Antibody Fv variants against a CENP-V/GFA domain-containing protein

The target was a CENP-V/GFA domain-containing protein from Alphaproteobacteria, possibly a single domain of it.

Target sequence: MKGSCACGQVQVETRGEPYRVGVCHCMTCRKAHGAPFNFYAVFPPEAVTVSGEVIAFASTEKVRRFSCRNCGAPIYSTYFREDEFYVHPGSFDEIGAFTPTYELWTKRREPWLPAFPTCVSQFPESRQKWTRREPE

The site spanned several strands and their neighbouring loops. The strands carried Ile55, Ala56, Arg64, Phe66, Tyr76, Thr78 and Tyr79, while the loops supplied Trp130 and the largely charged stretch from Phe80 to Asp83.

Starting Fv: VH: QVQLVQSGAEVKKPGASVKVSCKASGYYFLFYDMNWVRQAPRQGLEWMGMIIPGNGKTRYAQKFKDRVTMTRDTSTSTVYMELSSLRSEDTAVYYCARDDVETPIVAAAYWGQGTLVTVSS VL: DIVMTQTPLSLSVTPGQPASISCRSSESLETERGANSLYWYLHKPGQPPQLLIYLAKRRVSGVPDRFSGSGSGTDFTLKISRVEAEDVGVYYCMQVSLEADTFGGGTKVEIK

The two are predicted to dock like this:
Amino acid sequence: MKGSCACGQVQVETRGEPYRVGVCHCMTCRKAHGAPFNFYAVFPPEAVTVSGEVIAFASTEKVRRFSCRNCGAPIYSTYFREDEFYVHPGSFDEIGAFTPTYELWTKRREPWLPAFPTCVSQFPESRQKWTRREPE
Amino acid sequence: QVQLVQSGAEVKKPGASVKVSCKASGYYFLFYDMNWVRQAPRQGLEWMGMIIPGNGKTRYAQKFKDRVTMTRDTSTSTVYMELSSLRSEDTAVYYCARDDVETPIVAAAYWGQGTLVTVSS
Amino acid sequence: DIVMTQTPLSLSVTPGQPASISCRSSESLETERGANSLYWYLHKPGQPPQLLIYLAKRRVSGVPDRFSGSGSGTDFTLKISRVEAEDVGVYYCMQVSLEADTFGGGTKVEIK
């Protein structure tokens, strides 16, 4: 998959299938994306190539978020000590390539937003136990 | 290009303090963690602690907790490591090292040139 | 702080022969999602330490494929399939945690 930030200066490319695809409604995701949720696909480090200048933001002790230096578009995030890149399908040129299977922090879901039909797993807050890969 | 330039070698007496600086350039200083690591003569590498330049929060190895202070100056993109109550066993080369967070590597990947601190009577 | 124990303390290796370095931690380094927070460095004389392997088994870009890392939990290994003269130096394992990082004691690799 190929994609970019809004201004085109940062390019992102993924290879192969993601570990999992999810949605998070937590407040830090909402504020980081300017949207009522964050939609993301999780890849191993070797499956993601990013070019162009990004800046990092320490969202929490464990989460770092990377944005285009020029236009500010969110590009990817990382999680402390995990071999995972969290990319955002909104950056990709192809629509419909990724289908979410779970939602986190559903207690923060907007009242007007129904559960995503493809999200068979829903968690009021974060998960207690993580599965690297999620069933479709 | 990431560059970390450290202050020069120092000679100190037992009981004194030393403050080593590390000036960063070639990246956005506030968003990348900085570590301090030392190596005494004929000894291994020893992690001393780290600082988050964006908020100044620090973590210290238990061995140094009561003697080390790490600070930063955001206006000059510089971190500092101060070690007090120096002993002869504190004679070492002291390195600053930045984490590489552009990949999911959460470990020191870019190193300064090192600063020799000699503690002798 | 987590204690890291390396063996052997030193290795003398005939050029072209394999080398194997062991690292053991006092606590499990396995993360919530199944990675292992273990790193391998090479410290050559006159140079700063160089990161070779991250998260136990992943090679840093530019590191030759003769270097491989393996292991999980508390037991880890760095292997050099065919030692070359440029591989001489002291190898360190290191763990990363929210509390503190800790290095192993080091393994000196030399050519005989």
């Amino acid at each position: 998959m190929k994609g970019s930030c809004a201004c085109g200066q940062v390019q992102v490319e993924t290879r192969g299938e993601p570990y999992r695809v999810g949605v998070c409604h937590c407040m830090t995701c909402r504020k980081a994306h300017g949207a009522p949720f964050n939609f993301y696909a999780v890849f191993p480090p070797e499956a993601v190539t990013v070019s162009g200048e990004v800046i990092a933001f320490a969202s929490t002790e464990k989460v770092r978020r990377f944005s285009c230096r020029n236009c500010g578009a969110p590009i990817y995030s990382t999680y402390f000590r995990e071999d995972e890149f969290y990319v955002h399908p909104g950056s990709f040129d192809e629509i419909g390539a990724f289908t979410p299977t779970y939602e986190l922090w559903t207690k923060r879901r907007e009242p007007w937003l129904p559960a995503f039909p493809t999200c068979v797993s829903q968690f009021p807050e974060s998960r207690q136990k993580w599965t690297r890969r999620e069933p479709e | 290009q990431v560059q970390l330039v450290q202050s020069g070698a120092e000679v100190k007496k037992p009981g004194a303090s030393v403050k080593v600086s590390c000036k960063a350039s070639g990246y956005y200083f506030l968003f990348y963690d900085m570590n301090w690591v030392r190596q005494a003569p004929r000894q291994g590498l020893e992690w001393m602690g780290m600082i988050i330049p964006g908020n100044g929060k620090t973590r210290y190895a238990q061995k140094f907790k009561d003697r080390v202070t790490m600070t930063r100056d955001t206006s000059t993109s510089t971190v500092y490591m101060e070690l007090s109550s120096l002993r002869s066993e504190d004679t070492a080369v002291y390195y600053c090292a930045r984490d590489d967070v552009e990949t999911p590597i959460v470990a020191a990947a870019y190193w300064g040139q090192g600063t020799l601190v000699t503690v002798s009577s | 702080d987590i204690v890291m124990t390396q063996t052997p303390l030193s290795l003398s290796v005939t050029p072209g022969q394999p080398a194997s370095i062991s690292c053991r931690s006092s606590e499990s380094l396995e993360t919530e999602r199944g990675a292992n927070s273990l790193y391998w460095y090479l410290h050559k004389p006159g140079q700063p330490p160089q990161l070779l392997i991250y998260l136990a088994k992943r090679r840093v870009s530019g590191v030759p494929d003769r270097f491989s890392g393996s292991g999980s939990g508390t037991d880890f290994t760095l292997k050099i399939s065919r030692v070359e003269a440029e591989d001489v130096g002291v190898y360190y394992c290191m763990q990363v945690s929210l509390e503190a990082d800790t290095f192993g004691g080091g393994t000196k690799v030399e050519i005989k």

Binder residues are marked HC (heavy chain) or LC (light chain), and unmarked residues belong to the target. Numbering is sequential along each chain and follows no antibody scheme. Nothing was assayed, and all structures and binding effects were computed predictions. Each design was made from and compared with the best one so far, called the parent sequence.

Design 1. With LC E32Y, in CDR-L1, predicted binding came out weaker than for the parent sequence. The mutation exchanged a carboxylate for a bulky, neutral phenol. Neither the starting Fv nor this variant could be placed reliably on the target, so no particular contact explained the loss.

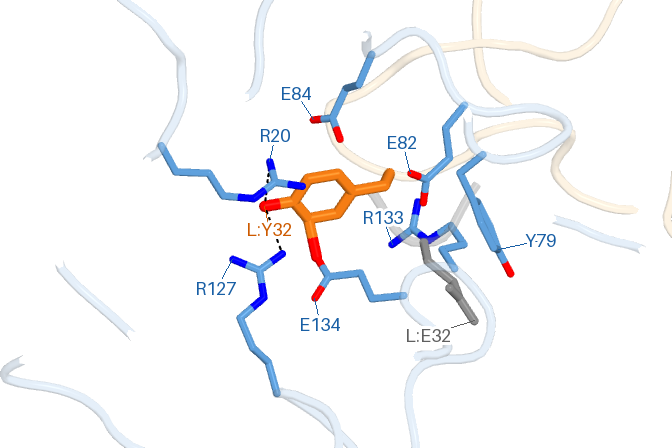
LC E32Y, with the old side chain in gray, the new one in orange, and target residues including Arg20, Tyr79, Glu82 and Glu84 in blue. Throughout, dashed lines are the polar contacts of just the one model drawn; the discussion ignores those that don't recur across predictions.

Design 2. The computed outcome for HC F31H, in CDR-H1, was a wash against the parent sequence. HC His31 rested against Ile55 and Ala56, whereas the Fv with HC Phe31 had no dependable pose. The somewhat smaller, more polar ring apparently fitted beside this strand without offering a clear advantage, and it was not kept.

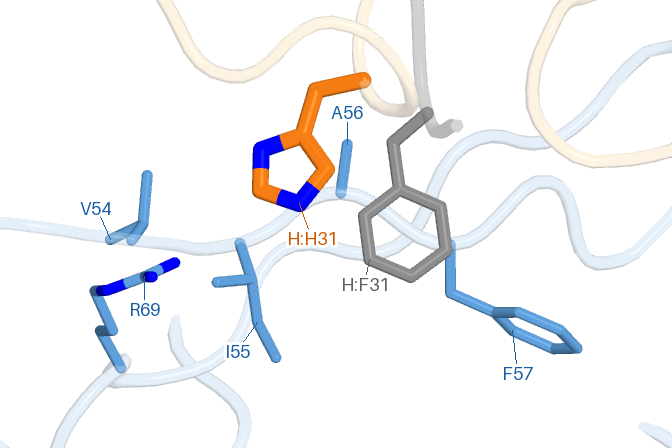
HC F31H with target residues Val54, Ile55, Ala56, Phe57 and Arg69.

Design 3. As for LC S97L, in CDR-L3, the Fv was predicted to bind worse. A small hydroxyl side chain gave way to a branched hydrocarbon that could not form hydrogen bonds. The binding geometry was uncertain before and after, which left the cause open.

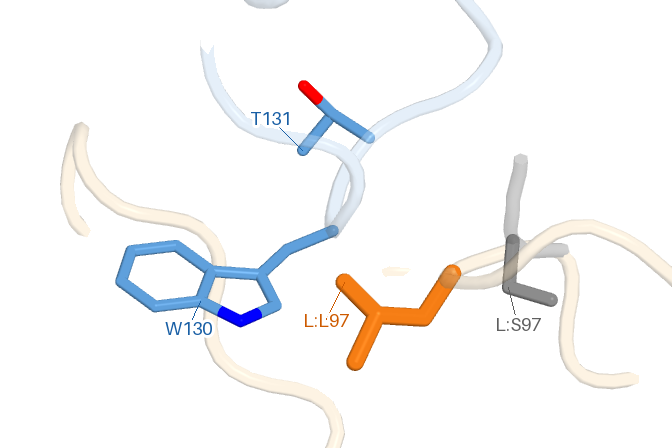
LC S97L with target Trp130 and Thr131, the old binder overlaid on the new pose.

Design 4. The predicted affinity of the LC G34N variant sank below that of the parent sequence. Glycine permits backbone turns that other residues adopt less easily, so asparagine may have strained or crowded CDR-L1. Neither complex was defined well enough to check this.

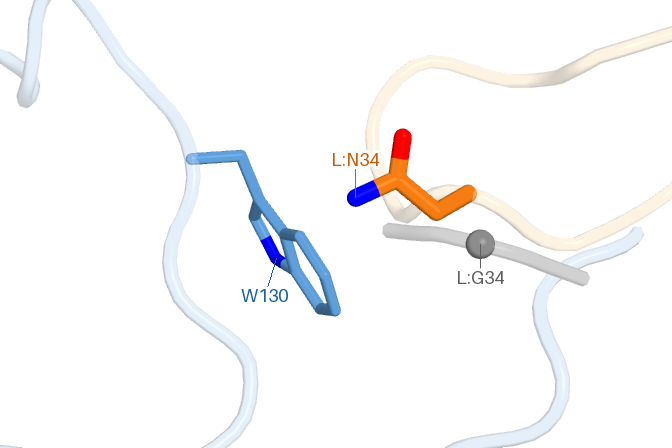
LC G34N shown with target Trp130.

Design 5. In modelled binding, the LC T31S variant underperformed the parent sequence. This CDR-L1 mutation kept the hydroxyl and removed only a methyl group. Threonine's branch may therefore have helped with packing or loop shape, although there were no trustworthy contacts to compare.

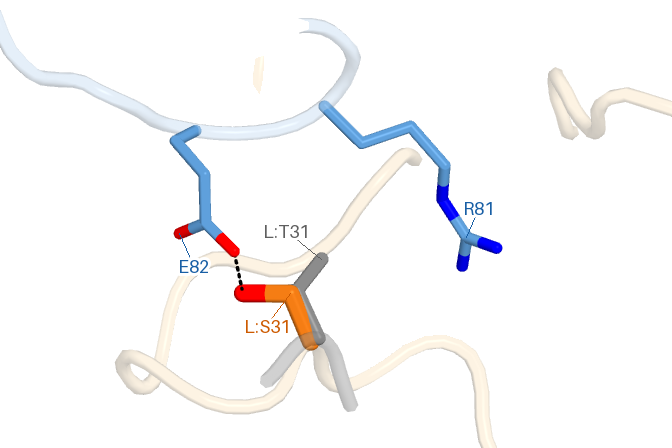
LC T31S with target Arg81 and Glu82.

Design 6. Under LC S97R, interaction with the target was predicted to be disfavoured. The placement of the Fv again stayed unresolved. A long cation had now lost at the same CDR-L3 position as hydrophobic leucine, suggesting that size mattered more than polarity.

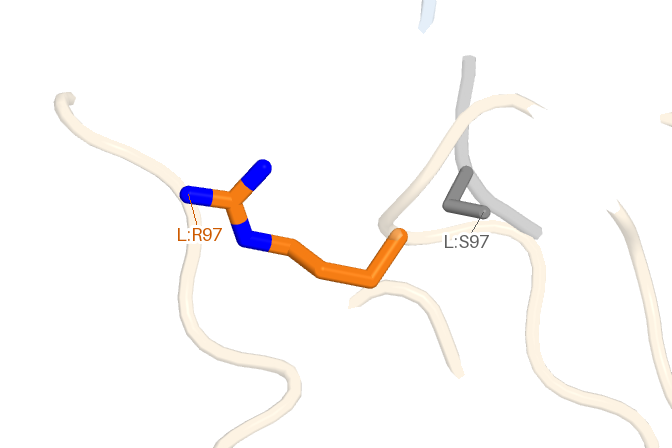
LC S97R, the old binder overlaid on the new pose, with no target residue near enough to draw.

Design 7. With LC E32L, computed binding came out weaker than for the parent sequence. Leucine, like tyrosine, removed a negative charge from CDR-L1 and added nonpolar surface. A preference for the acid would fit both results, but no reliable structure pointed to a partner for it.

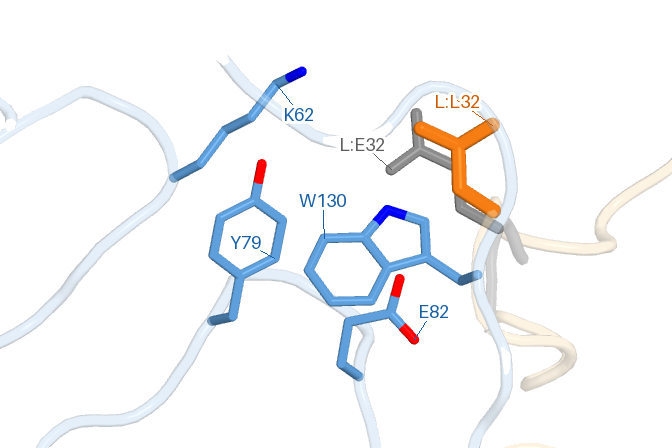
LC E32L with target Lys62, Tyr79, Glu82 and Trp130.

Design 8. The predicted outcome for LC V96E, in CDR-L3, was a loss relative to the parent sequence. A compact hydrophobic side chain became a longer, charged one, which would be costly to bury. With both poses uncertain, that explanation remained a conjecture.

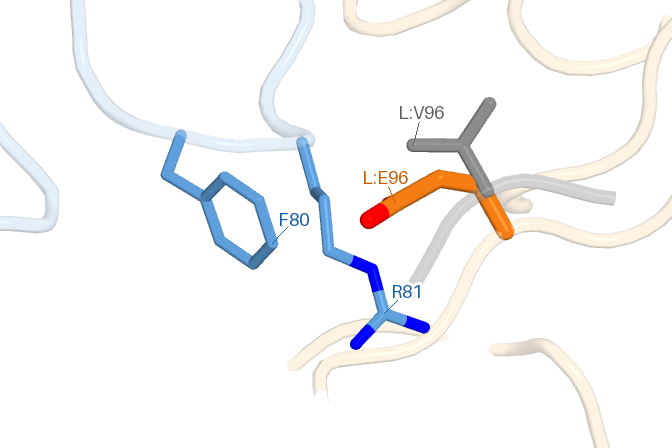
LC V96E with target Phe80 and Arg81.

Design 9. As for LC R33K, in CDR-L1, the Fv was expected to bind about as well as before. Lysine preserved the positive charge and long aliphatic stem while giving up the guanidinium group. Those shared features may have sufficed, though contacts could not be assigned for either residue. LC Arg33 was retained.

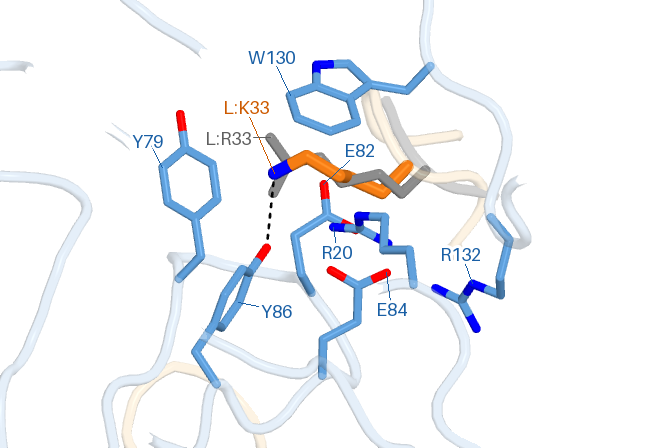
LC R33K with target residues including Arg20, Tyr79, Glu82, Glu84 and Trp130.

Design 10. The modelled affinity of the LC S97K variant fell below that of the parent sequence. No credible pose emerged, but lysine joined leucine and arginine as a larger residue that fared worse than serine, consistent with limited room in CDR-L3. The starting Fv was still the parent sequence.

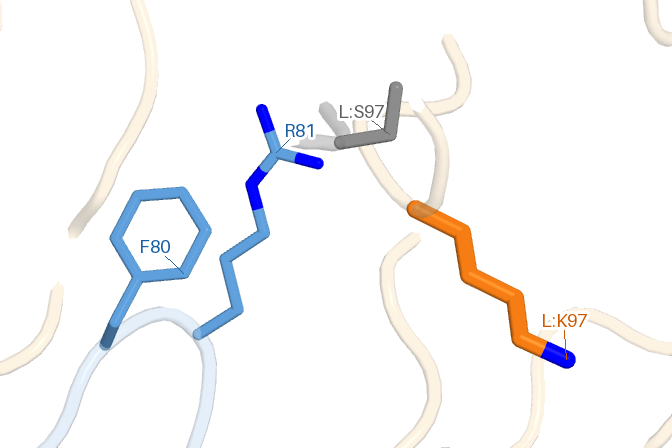
LC S97K with target Phe80 and Arg81.

Design 11. In predicted binding, the HC F31S variant far outperformed the parent sequence. The previously unsettled complex took on a defined pose, with HC Ser31 of CDR-H1 lying against Ile55 and Ala56 and hydrogen bonding to the Ala56 backbone. Histidine had touched the same residues without that bond and without a gain. The likely advantage was a side chain short enough to let the loop approach, with a hydroxyl to engage the strand's main chain. This design became the parent sequence.

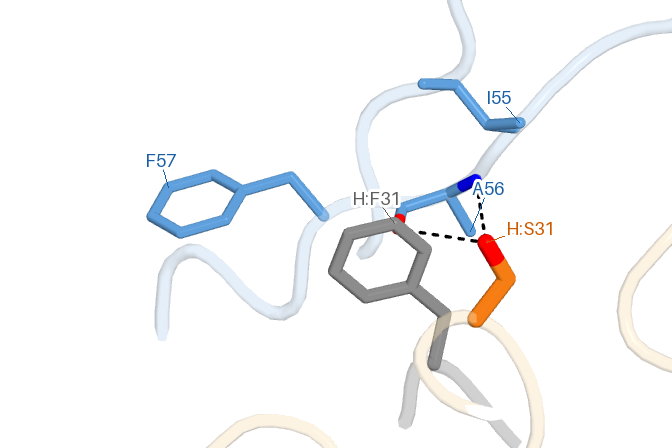
HC F31S with target Ile55, Ala56 and Phe57.

Design 12. Under HC P104R, in CDR-H3, the computed interaction was essentially unaffected. HC Pro104 had packed against Pro45 and Phe85, whereas arginine only grazed Phe85. The contacts did not explain why the lost packing cost so little, and proline stayed.

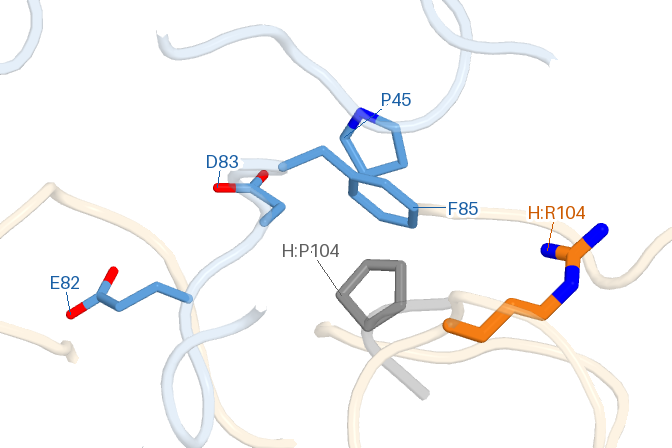
HC P104R with target Pro45, Glu82, Asp83 and Phe85.

Design 13. With HC S31W, predicted binding came out far weaker than for the parent sequence. Serine had sat against Ile55 and Ala56 with its bond to the backbone, but with tryptophan the Fv could no longer be positioned with confidence. The indole, like the original phenyl ring, was probably too bulky for a close approach to this strand. HC Ser31 was kept.

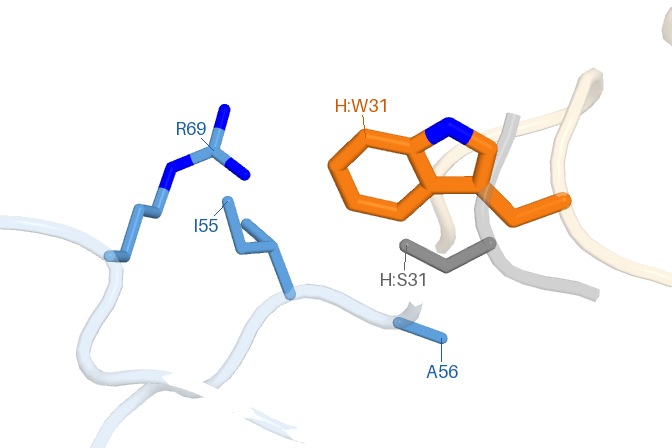
HC S31W with target Ile55, Ala56 and Arg69.

Design 14. The modelled outcome for HC V106Y, in CDR-H3, was a gain over the parent sequence. Valine had only brushed Phe80. Tyrosine packed against Arg64, Thr78, Tyr79 and Phe80, and hydrogen bonded to both the backbone and side chain of Thr78. Elsewhere in the loop, HC Val101 gained contact with Arg64 and a hydrogen bond from its own backbone to Thr78, while HC Glu102 came to rest on Phe66. The phenol appeared to fill space that valine could not reach and to help seat the whole loop. The mutation was carried forward.

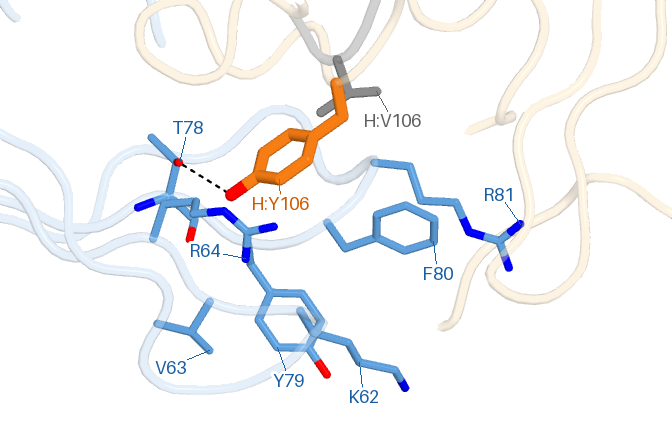
HC V106Y with target residues including Arg64, Thr78, Tyr79 and Phe80.

Design 15. As for HC E102Q, also in CDR-H3, the Fv was predicted to bind better. Glutamine kept the packing that glutamate had made on Phe66 and added a hydrogen bond to Tyr76. The two side chains are nearly the same shape, but the amide is neutral and can donate as well as accept hydrogen bonds. It probably suited this aromatic patch better than a carboxylate, which pays more to shed water. The mutation was kept.

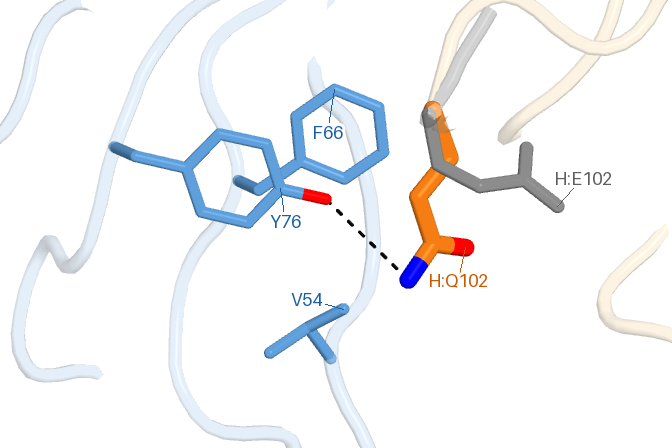
HC E102Q with target Val54, Phe66 and Tyr76.

Design 15 was the best overall. It combined HC F31S, V106Y and E102Q with an unchanged LC, and its predicted binding was far better than that of the starting Fv, with a confidently modelled interface.

Final Fv: VH: QVQLVQSGAEVKKPGASVKVSCKASGYYFLSYDMNWVRQAPRQGLEWMGMIIPGNGKTRYAQKFKDRVTMTRDTSTSTVYMELSSLRSEDTAVYYCARDDVQTPIYAAAYWGQGTLVTVSS VL: DIVMTQTPLSLSVTPGQPASISCRSSESLETERGANSLYWYLHKPGQPPQLLIYLAKRRVSGVPDRFSGSGSGTDFTLKISRVEAEDVGVYYCMQVSLEADTFGGGTKVEIK

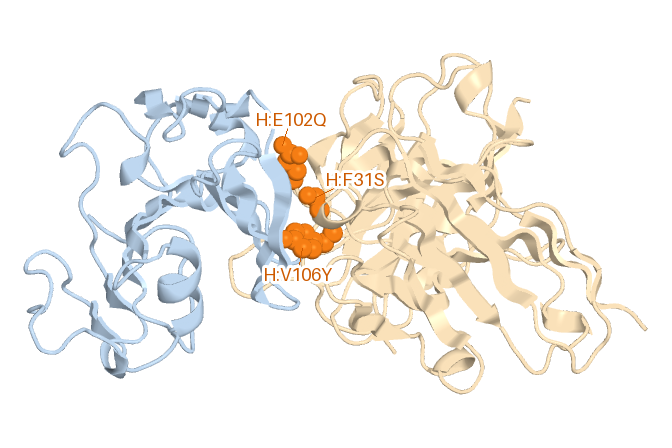
The whole final complex, with the target in pale blue, the binder in pale orange and the side chains that differ from the start as orange spheres.

On the HC, the predictions favoured a small hydroxyl residue at position 31 to bond with the Ala56 backbone, a tyrosine at 106 to cover Arg64 and Thr78 to Phe80, and a neutral amide at 102 beside Phe66 and Tyr76. Around these, HC Tyr28 lay on Ile55, HC Asp33 formed a salt bridge with Arg64, and HC Val101 met Arg64 and Thr78, although none of them was varied. HC Pro104 touched Pro45, Thr78 and Phe85, but arginine had done about as well there.

On the LC, no mutation improved predicted binding, though all were tried before the pose was defined. In the final model, LC Thr31 hydrogen bonded to Glu82 and LC Glu32 rested on Trp130. LC Arg33 lay among Tyr79, Glu82, Glu84 and Trp130 and bonded to Tyr86, despite the nearby positive charge of Arg20. Hydrophobic LC Val96 and LC Leu98 met Phe80, LC Ser37 and LC Leu55 contacted Arg81, and LC Arg58 formed salt bridges with Glu46 and Asp83.

The predictions argued against phenylalanine or tryptophan at HC 31, larger side chains at LC 34 and LC 97, an acid at LC 96, trimming LC Thr31 to serine, and hydrophobic replacements for LC Glu32. Overall, they favoured neutral hydrogen-bonding side chains sized to their place: small against the Ala56 strand, mid-sized beside Tyr76, and large and aromatic over Thr78.